Scientist: A phenylalanine on a helix sits in the middle of this site, on the FCP1 homology domain of TIM50, a mitochondrial import inner membrane translocase subunit from Gibberella zeae. The binder is a nanobody, numbered sequentially along its chain.

The target sequence is: TFERPYTLCLSLDDLLIHSEWTREHGWRIAKRPGVDYFIRYLSQYYELVLFTTTPYATGEPVMRKLDPFRLILWPLYREATKFEDGEIVKDLSYLNRDLSKVIIIDTKAKHVRNQPDNAIILDPWKGDKDDKNLVNLIPFLEYI

The starting nanobody is: EVQLVESGGGLVQAGGSLRLSCVASGITVSKTFLAWYRQPPGNERDWVATIWRKIIAYADSVKGRFTVSRDNAKNTLYLQMNSLEPEDTATYYCWDLSHNIWGQGTLVTVSS

Predicted complex (target, then binder):
């Protein structure tokens, strides 16, 4: 079909990329192993949404390099989040989609606390080049 | 500390049944993305099934023959395997996606 029934929301920091400070090069960004394949493959089955706490000014240049073909068609940055009880919340009701068909993958449960049942929470990726977690997640996401 | 311990593997004739268990500690199985994978001898790990919230998903090769369930009181994930075929011979692993933790595996051998 031209449009997938399910929406897949992805965080950015410590899910798709990892940023490190180095004395030699300043801030460097590493891509999680398999991320290019993950985005390309799942774009065929899902409406891909970026939902990150990164501000637009910082995140947009990163996404231009990470996703040059704009397969994540709906980028939501910090400016699309809410503040509730002193914390940032990625409120999935903002998407105006049937929430029974929305999944968000994130590393911080507190940011998705308005719809915790829609969230797959992973430990933060800290740059392990042998990580296979994104690739191993694909069979389940394909099934949906 | 998260630990997953599989059990219930063994030798069974084709057409038979086995139930595998994955006992978890350090997580709550009802709130955790958990999956079964299997590794046939000399091959890579293949996805078998996943349970997350109310969703249970199966690989095409096992659909209709395998059933995933969990017992929240025992914090245990189960894989009921029916109508076993020799191609189901593998070491079966339980996987916690959130922590990227695997169990030690339990061997299932299906003879003709």
């Amino acid at each position: 079909t031209f449009e997938r029934p399910y929406t897949l929301c992805l965080s950015l920091d410590d899910l798709l990329i990892h940023s490190e400070w180095t004395r030699e090069h300043g801030w460097r960004i590493a891509k999680r192993p398999g991320v290019d394949y993950f985005i390309r493959y799942l774009s065929q089955y899902y409406e891909l949404v970026l939902f990150t706490t990164t501000p637009y000014a910082t995140g947009e240049p990163v996404m231009r390099k990470l996703d040059p073909f704009r397969l994540i068609l709906w980028p939501l940055y910090r400016e699309a989040t809410k503040f509730e009880d002193g914390e940032i919340v990625k409120d999935l009701s903002y998407l105006n989609r049937d929430l029974s068909k929305v999944i968000i993958i994130d590393t911080k449960a507190k940011h998705v606390r308005n719809q915790p049942d829609n969230a797959i929470i992973l430990d933060p990726w800290k740059g392990d080049k042998d990580d296979k977690n994104l690739v191993n997640l694909i069979p389940f996401l394909e099934y949906i | 500390e998260v630990q997953l311990v599989e059990s219930g593997g063994g030798l069974v004739q084709a057409g038979g049944s086995l139930r595998l268990s994955c006992v978890a500690s350090g997580i709550t199985v009802s709130k955790t993305f958990l999956a079964w994978y299997r590794q046939p001898p000399g091959n890579e790990r293949d996805w078998v099934a996943t349970i997350w919230r109310k969703i249970i998903a199966y690989a095409d090769s096992v659909k209709g023959r395998f059933t995933v369930s969990r017992d929240n009181a025992k914090n245990t994930l189960y894989l009921q395997m029916n109508s076993l075929e020799p191609e189901d011979t593998a070491t079966y692993y339980c996987w916690d996606l959130s922590h990227n933790i695997w169990g030690q595996g339990t061997l299932v051998t299906v003879s003709s």

How do they meet?

Colleague: All the structures and outcomes here are computed predictions, and none is a measurement. That target residue, Phe140, touches the binder's Phe33 in CDR1 and Thr50, Trp52, Ile55 and Ala57 in CDR2. CDR3 reaches the target's Ile121 to Asp123 and its helical residues Asn133, Asn136 and Leu137.

Scientist: The binder's Ser98, in CDR3, hydrogen-bonds to the target backbone at Ile121 and Asp123. What does S98Y do?

Colleague: It is predicted to impair binding severely. The variant has no reliable pose, so there are no new contacts to read. Perhaps the loop, as it stands, cannot accommodate a large ring. The starting design remains the incumbent, the best so far.

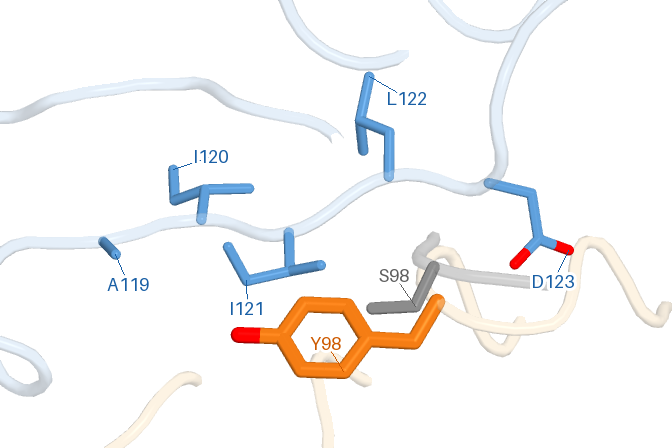
S98Y is shown with the old side chain in gray, the new one in orange and target residues Ala119 to Asp123 in blue. Only one of the repeated predictions is pictured each time, with dashes for its possible hydrogen bonds; only those that persist from model to model count as bonds in the text.

Scientist: In CDR2, Ile55 rests against the target's Phe140 and Ile144. How about I55L?

Colleague: That is a predicted loss, and the nanobody can no longer be placed with confidence. Leucine matches isoleucine in size but branches farther from the backbone, so shape may count here as well as hydrophobicity. Ile55 stays.

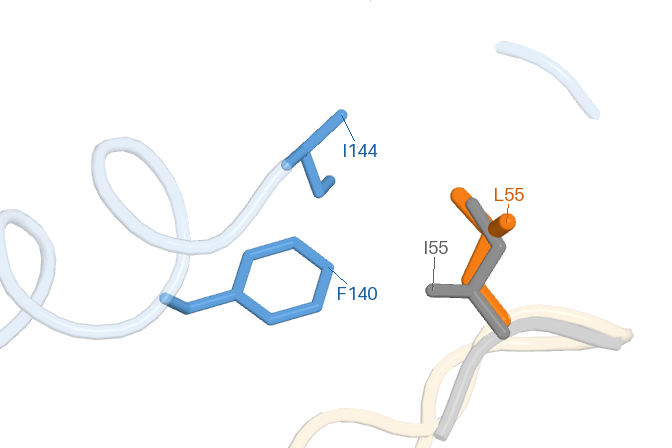
I55L is shown beside the target's Phe140 and Ile144.

Scientist: Its neighbor Ile56 only grazes the target's Tyr143. What happens with I56M?

Colleague: Predicted affinity increases greatly, and this variant becomes the incumbent. Methionine makes the same marginal contact with Tyr143, so the contacts don't explain the gain.

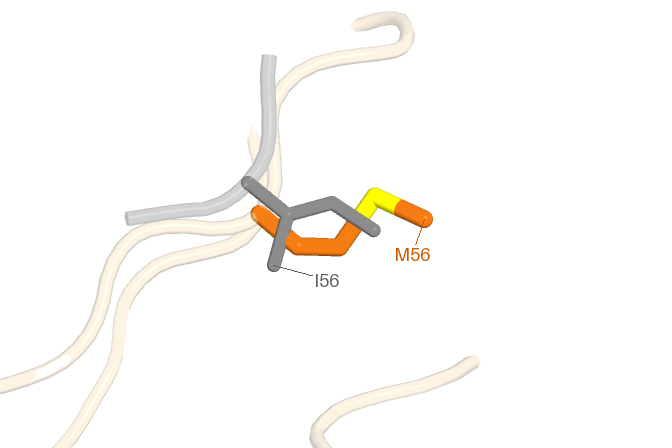
I56M is shown with no target residue near enough to draw.

Scientist: Leu97 in CDR3 lies against the target's Leu122 and Leu137, and its backbone hydrogen-bonds to Asn133. What comes of L97G?

Colleague: It is predicted to improve binding, so Gly97 joins Met56 in the incumbent. The leucine's packing goes, but the backbone bond survives. The binder's Trp95 now reaches the target's Leu137, and the binder's Asn100 hydrogen-bonds to the target's Asp131. Removing the side chain may let neighboring residues settle closer.

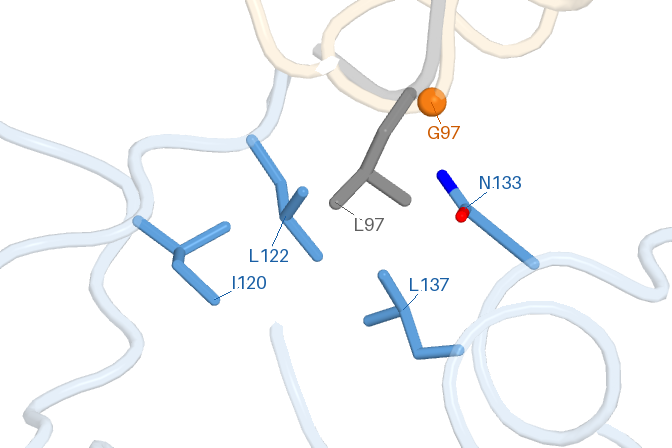
L97G is shown among the target's Ile120, Leu122, Asn133 and Leu137.

Scientist: On this incumbent, Ser98 still bonds to the target backbone at Ile121 and Asp123. How does S98Y fare here?

Colleague: This time it gives a predicted gain and is carried forward. Tyr98 keeps the backbone-to-backbone bond with Asp123, packs against the target's Ile120 and Ile121, and hydrogen-bonds to the backbone of Ala119. The binder's Arg53 also gains a bond to that alanine's backbone. Gly97 plausibly provides the room or flexibility the ring needs, although Met56 is also new since the earlier S98Y variant. A mutation's effect can reverse with its background.

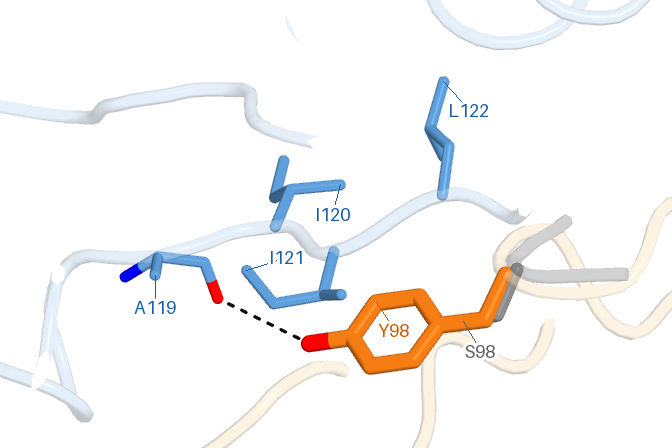
S98Y is shown alongside the target's Ala119, Ile120, Ile121 and Leu122.

Scientist: Trp52 in CDR2 covers the target's Asn118, Ile120 and Phe140. What about W52I?

Colleague: Predicted affinity decreases sharply, and no dependable pose emerges. Isoleucine is hydrophobic too, but it probably cannot span the target's strand and helix as the broad indole ring does. The incumbent keeps Trp52.

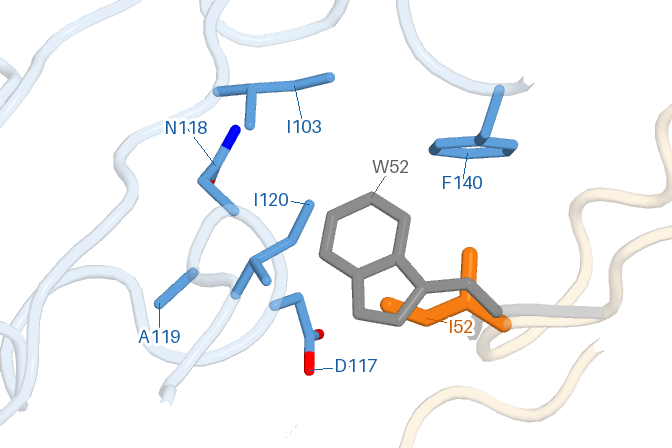
W52I is laid onto the incumbent's pose, near target residues including Asn118, Ile120 and Phe140.

Scientist: The binder's Gly97 meets the target through its backbone bond to Asn133. What does adding a methyl group with G97A do?

Colleague: It brings a large predicted loss, so glycine stays. Ala97 bonds to the target's Asp123 backbone instead of Asn133. The binder's Trp47 gains contact with the target's Phe140, but Ile55 loses it, and both Arg53 and Tyr98 lose their bonds to the target's Ala119. Even a methyl seems enough to disturb the fit next to Tyr98.

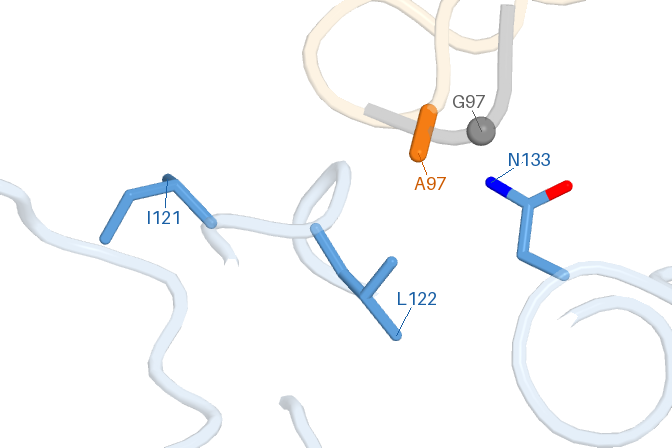
G97A is shown with the target's Ile121, Leu122 and Asn133.

Scientist: Tyr58 in CDR2 just brushes the target's Tyr143. Does Y58F make a difference?

Colleague: Predicted affinity is essentially unchanged, and the incumbent stands. Phenylalanine touches Tyr143 just as lightly, which suggests that the hydroxyl contributes little.

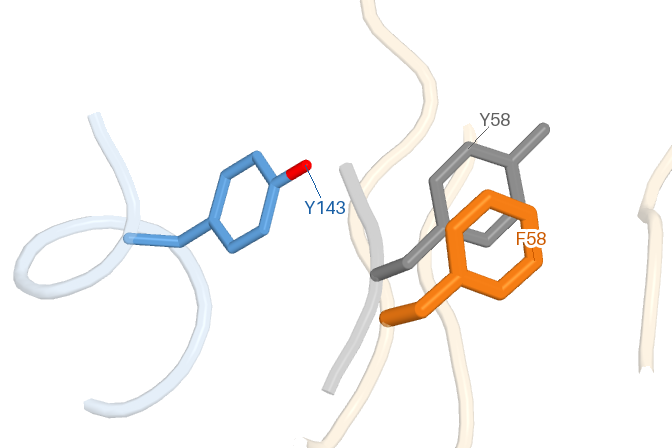
Y58F is shown next to the target's Tyr143.

Scientist: Trp95 in CDR3 lies across the target's Asn133, Asn136 and Leu137. How does W95Q turn out?

Colleague: The mutation is predicted to impair binding greatly and is dropped. Gln95 has no lasting contact with the target, and the nanobody shifts. The binder's Tyr37 and Arg53 lose their bonds to the target backbone at Asn136 and Pro116, respectively, and Trp52 comes away from the target's Ile120. The ring at 95 probably helps seat the whole nanobody.

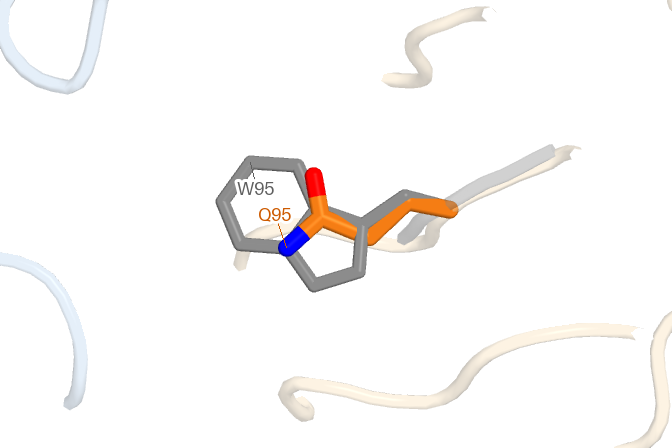
W95Q is shown with the incumbent laid onto the variant's pose and no target residue near enough to draw.

Scientist: Back at the binder's Tyr58, with its faint contact to the target's Tyr143, what about Y58N?

Colleague: There is no clear predicted gain or loss, so Tyr58 remains. The small, polar asparagine also skims Tyr143, so an aromatic ring appears unnecessary here.

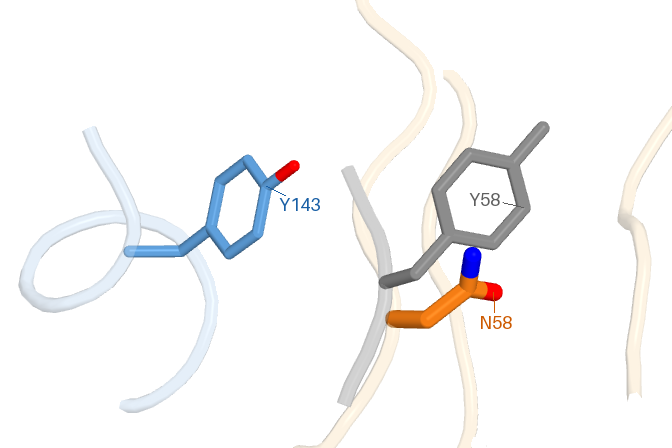
Y58N is shown beside the target's Tyr143.

Scientist: Ala57 in CDR2 sits against the target's Phe140 and Tyr143. What follows from A57L?

Colleague: A steep predicted loss follows, with no trustworthy pose. Alanine likely fills the available space by those rings already, and leucine would push the surfaces apart. Ala57 is retained.

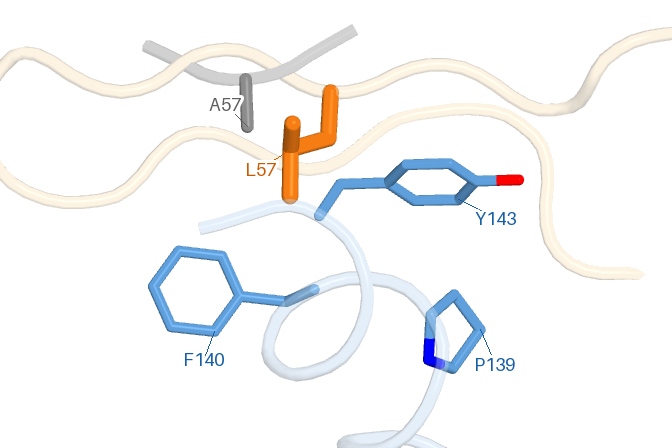
A57L is shown with the target's Pro139, Phe140 and Tyr143.

Scientist: Phe33 in CDR1 contacts the target's Ile120, Leu137 and Phe140. What is the effect of F33W?

Colleague: Predicted affinity decreases a great deal, and the incumbent is unchanged. No convincing complex forms in the prediction. The larger indole may not fit among those hydrophobic side chains.

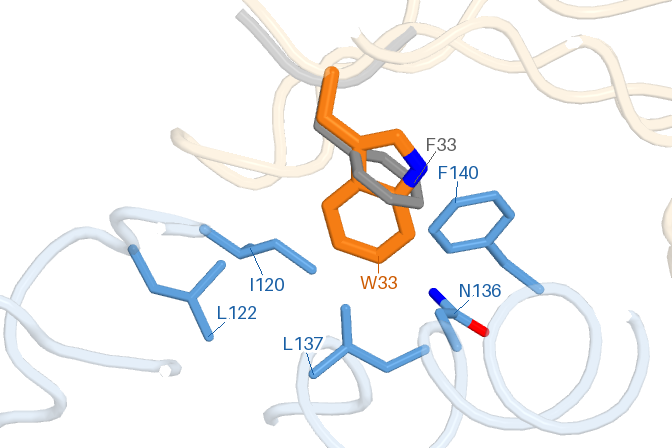
F33W is shown amid the target's Ile120, Leu122, Asn136, Leu137 and Phe140.

Scientist: And F33Y, which adds a hydroxyl to the ring facing that same patch?

Colleague: It too is predicted to impair binding severely, and its placement is uncertain. The hydroxyl might clash, or be buried without a hydrogen-bond partner. Both variants suggest a snug, nonpolar space suited to Phe33, which stays.

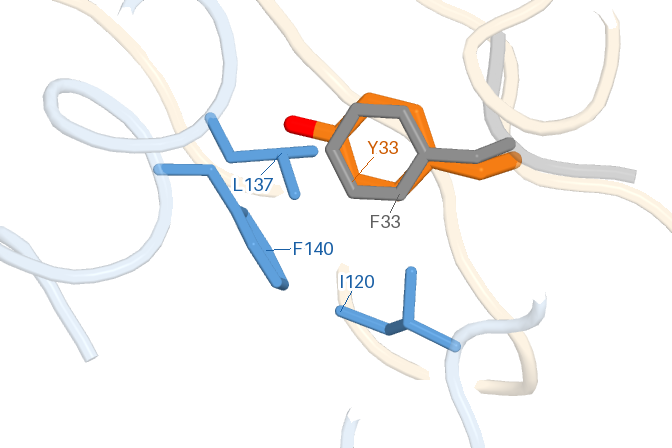
F33Y is shown with the target's Ile120, Leu137 and Phe140.

Scientist: In the present incumbent, Ile55 leans on the target's Phe140. What does I55L do in this background?

Colleague: It causes a large predicted loss and is not kept. Leu55 still touches Phe140, so the contacts offer no explanation. With leucine losing in both backgrounds, isoleucine's branching may matter to the loop's shape.

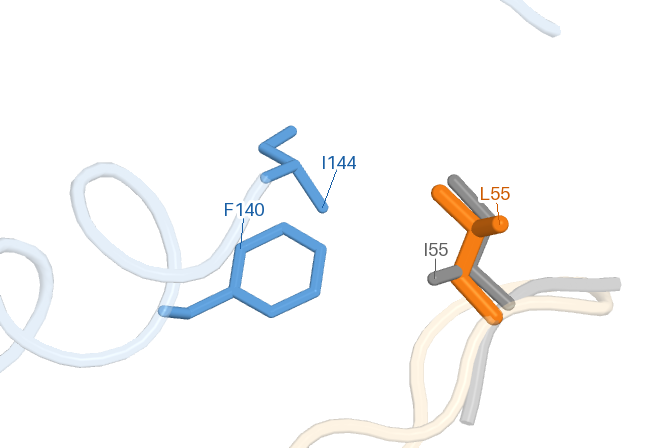
I55L is shown near the target's Phe140 and Ile144.

Scientist: What if W52N replaces the binder ring that spans the target's Asn118, Ile120 and Phe140?

Colleague: Predicted affinity decreases steeply, and the variant lacks a credible pose. Neither a smaller polar residue nor a smaller hydrophobic one substitutes for Trp52, which points to a need for its wide, flat surface. The incumbent holds.

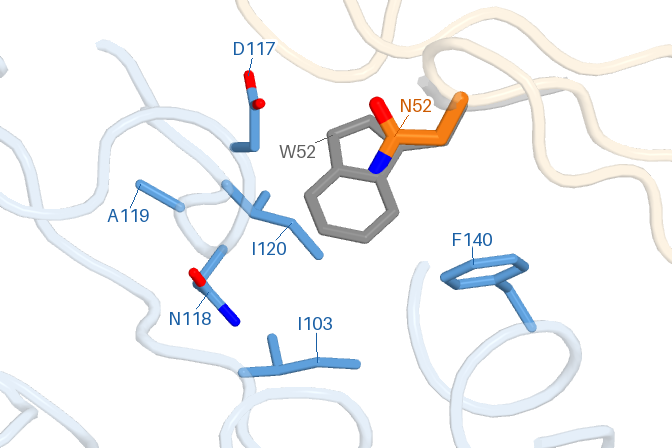
W52N is laid onto the incumbent's pose, with target residues including Asn118, Ile120 and Phe140.

Scientist: Returning to the binder's Gly97 and its backbone bond to the target's Asn133, how does G97M do?

Colleague: The predicted loss is large, and no pose is well supported, so Gly97 remains. Leucine, alanine and methionine here all fare poorly when Tyr98 is present. That fits the idea that the tyrosine needs the space or backbone freedom that glycine allows.

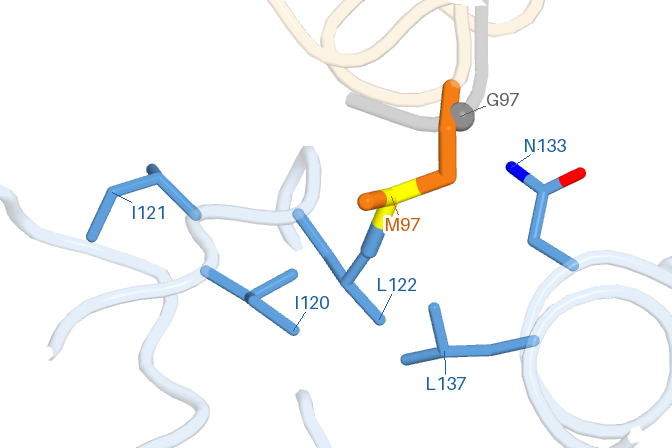
G97M is shown among the target's Ile120, Ile121, Leu122, Asn133 and Leu137.

Scientist: And Y58L, where the binder's tyrosine hardly reaches the target's Tyr143?

Colleague: Predicted binding stays about level, and the incumbent is kept. Leucine's contact with Tyr143 is equally slight. Aromatic, polar and aliphatic residues all serve, presumably because this position lies at the rim.

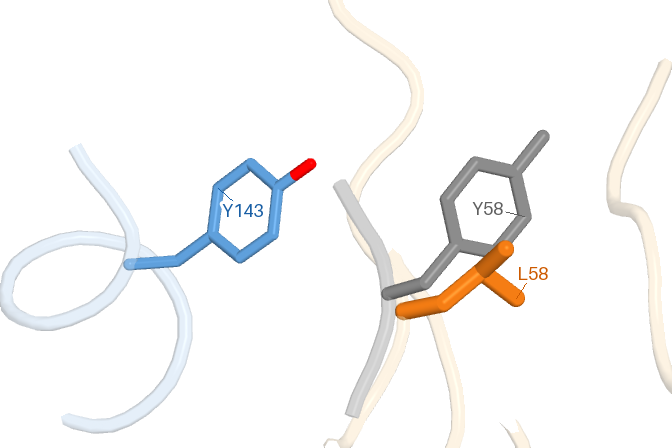
Y58L is shown by the target's Tyr143.

Scientist: Which design comes out best overall?

Colleague: The one carrying I56M, L97G and S98Y. Its predicted binding is far better than the starting design's, and its interface is modelled with confidence.

Its sequence is: EVQLVESGGGLVQAGGSLRLSCVASGITVSKTFLAWYRQPPGNERDWVATIWRKIMAYADSVKGRFTVSRDNAKNTLYLQMNSLEPEDTATYYCWDGYHNIWGQGTLVTVSS

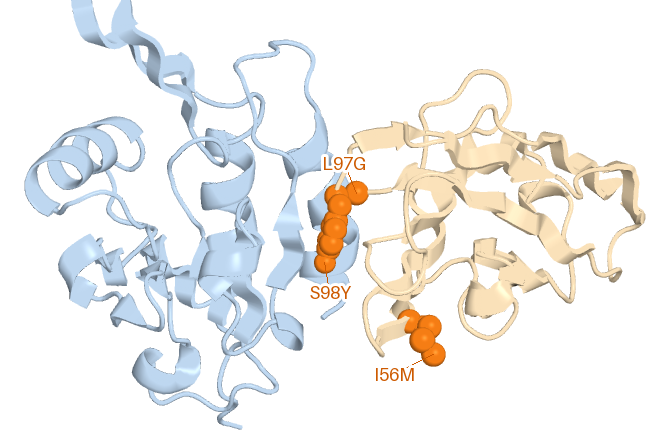
The whole final complex is shown with the target in pale blue, the binder in pale orange and the side chains that differ from the start as orange spheres.

Scientist: So what does this target want from a binder?

Colleague: The predictions favor a closely fitted hydrophobic surface over the target's Phe140, Ile120 and Leu137. On the binder, that means phenylalanine at 33, broad tryptophan rings at 52 and 95, beta-branched isoleucine at 55 and a small alanine at 57. Around these, the binder's Thr50 also touches Phe140, and its framework Trp47 covers the target's Pro139 and Tyr143.

The modelled hydrogen bonds go largely to the target's backbone: from the binder's Tyr37 to Asn136, from Arg53 to Pro116 and Ala119, and from Tyr98 to Ala119 and Asp123. Tyrosine at 98 is favored when glycine precedes it. Methionine is favored over isoleucine at 56 for reasons the contacts don't reveal, while 58 tolerates every replacement tried.

The predictions argue against shrinking Trp52 or Trp95, enlarging Phe33 or Ala57, swapping Ile55 for leucine, or putting a side chain at 97 beside Tyr98.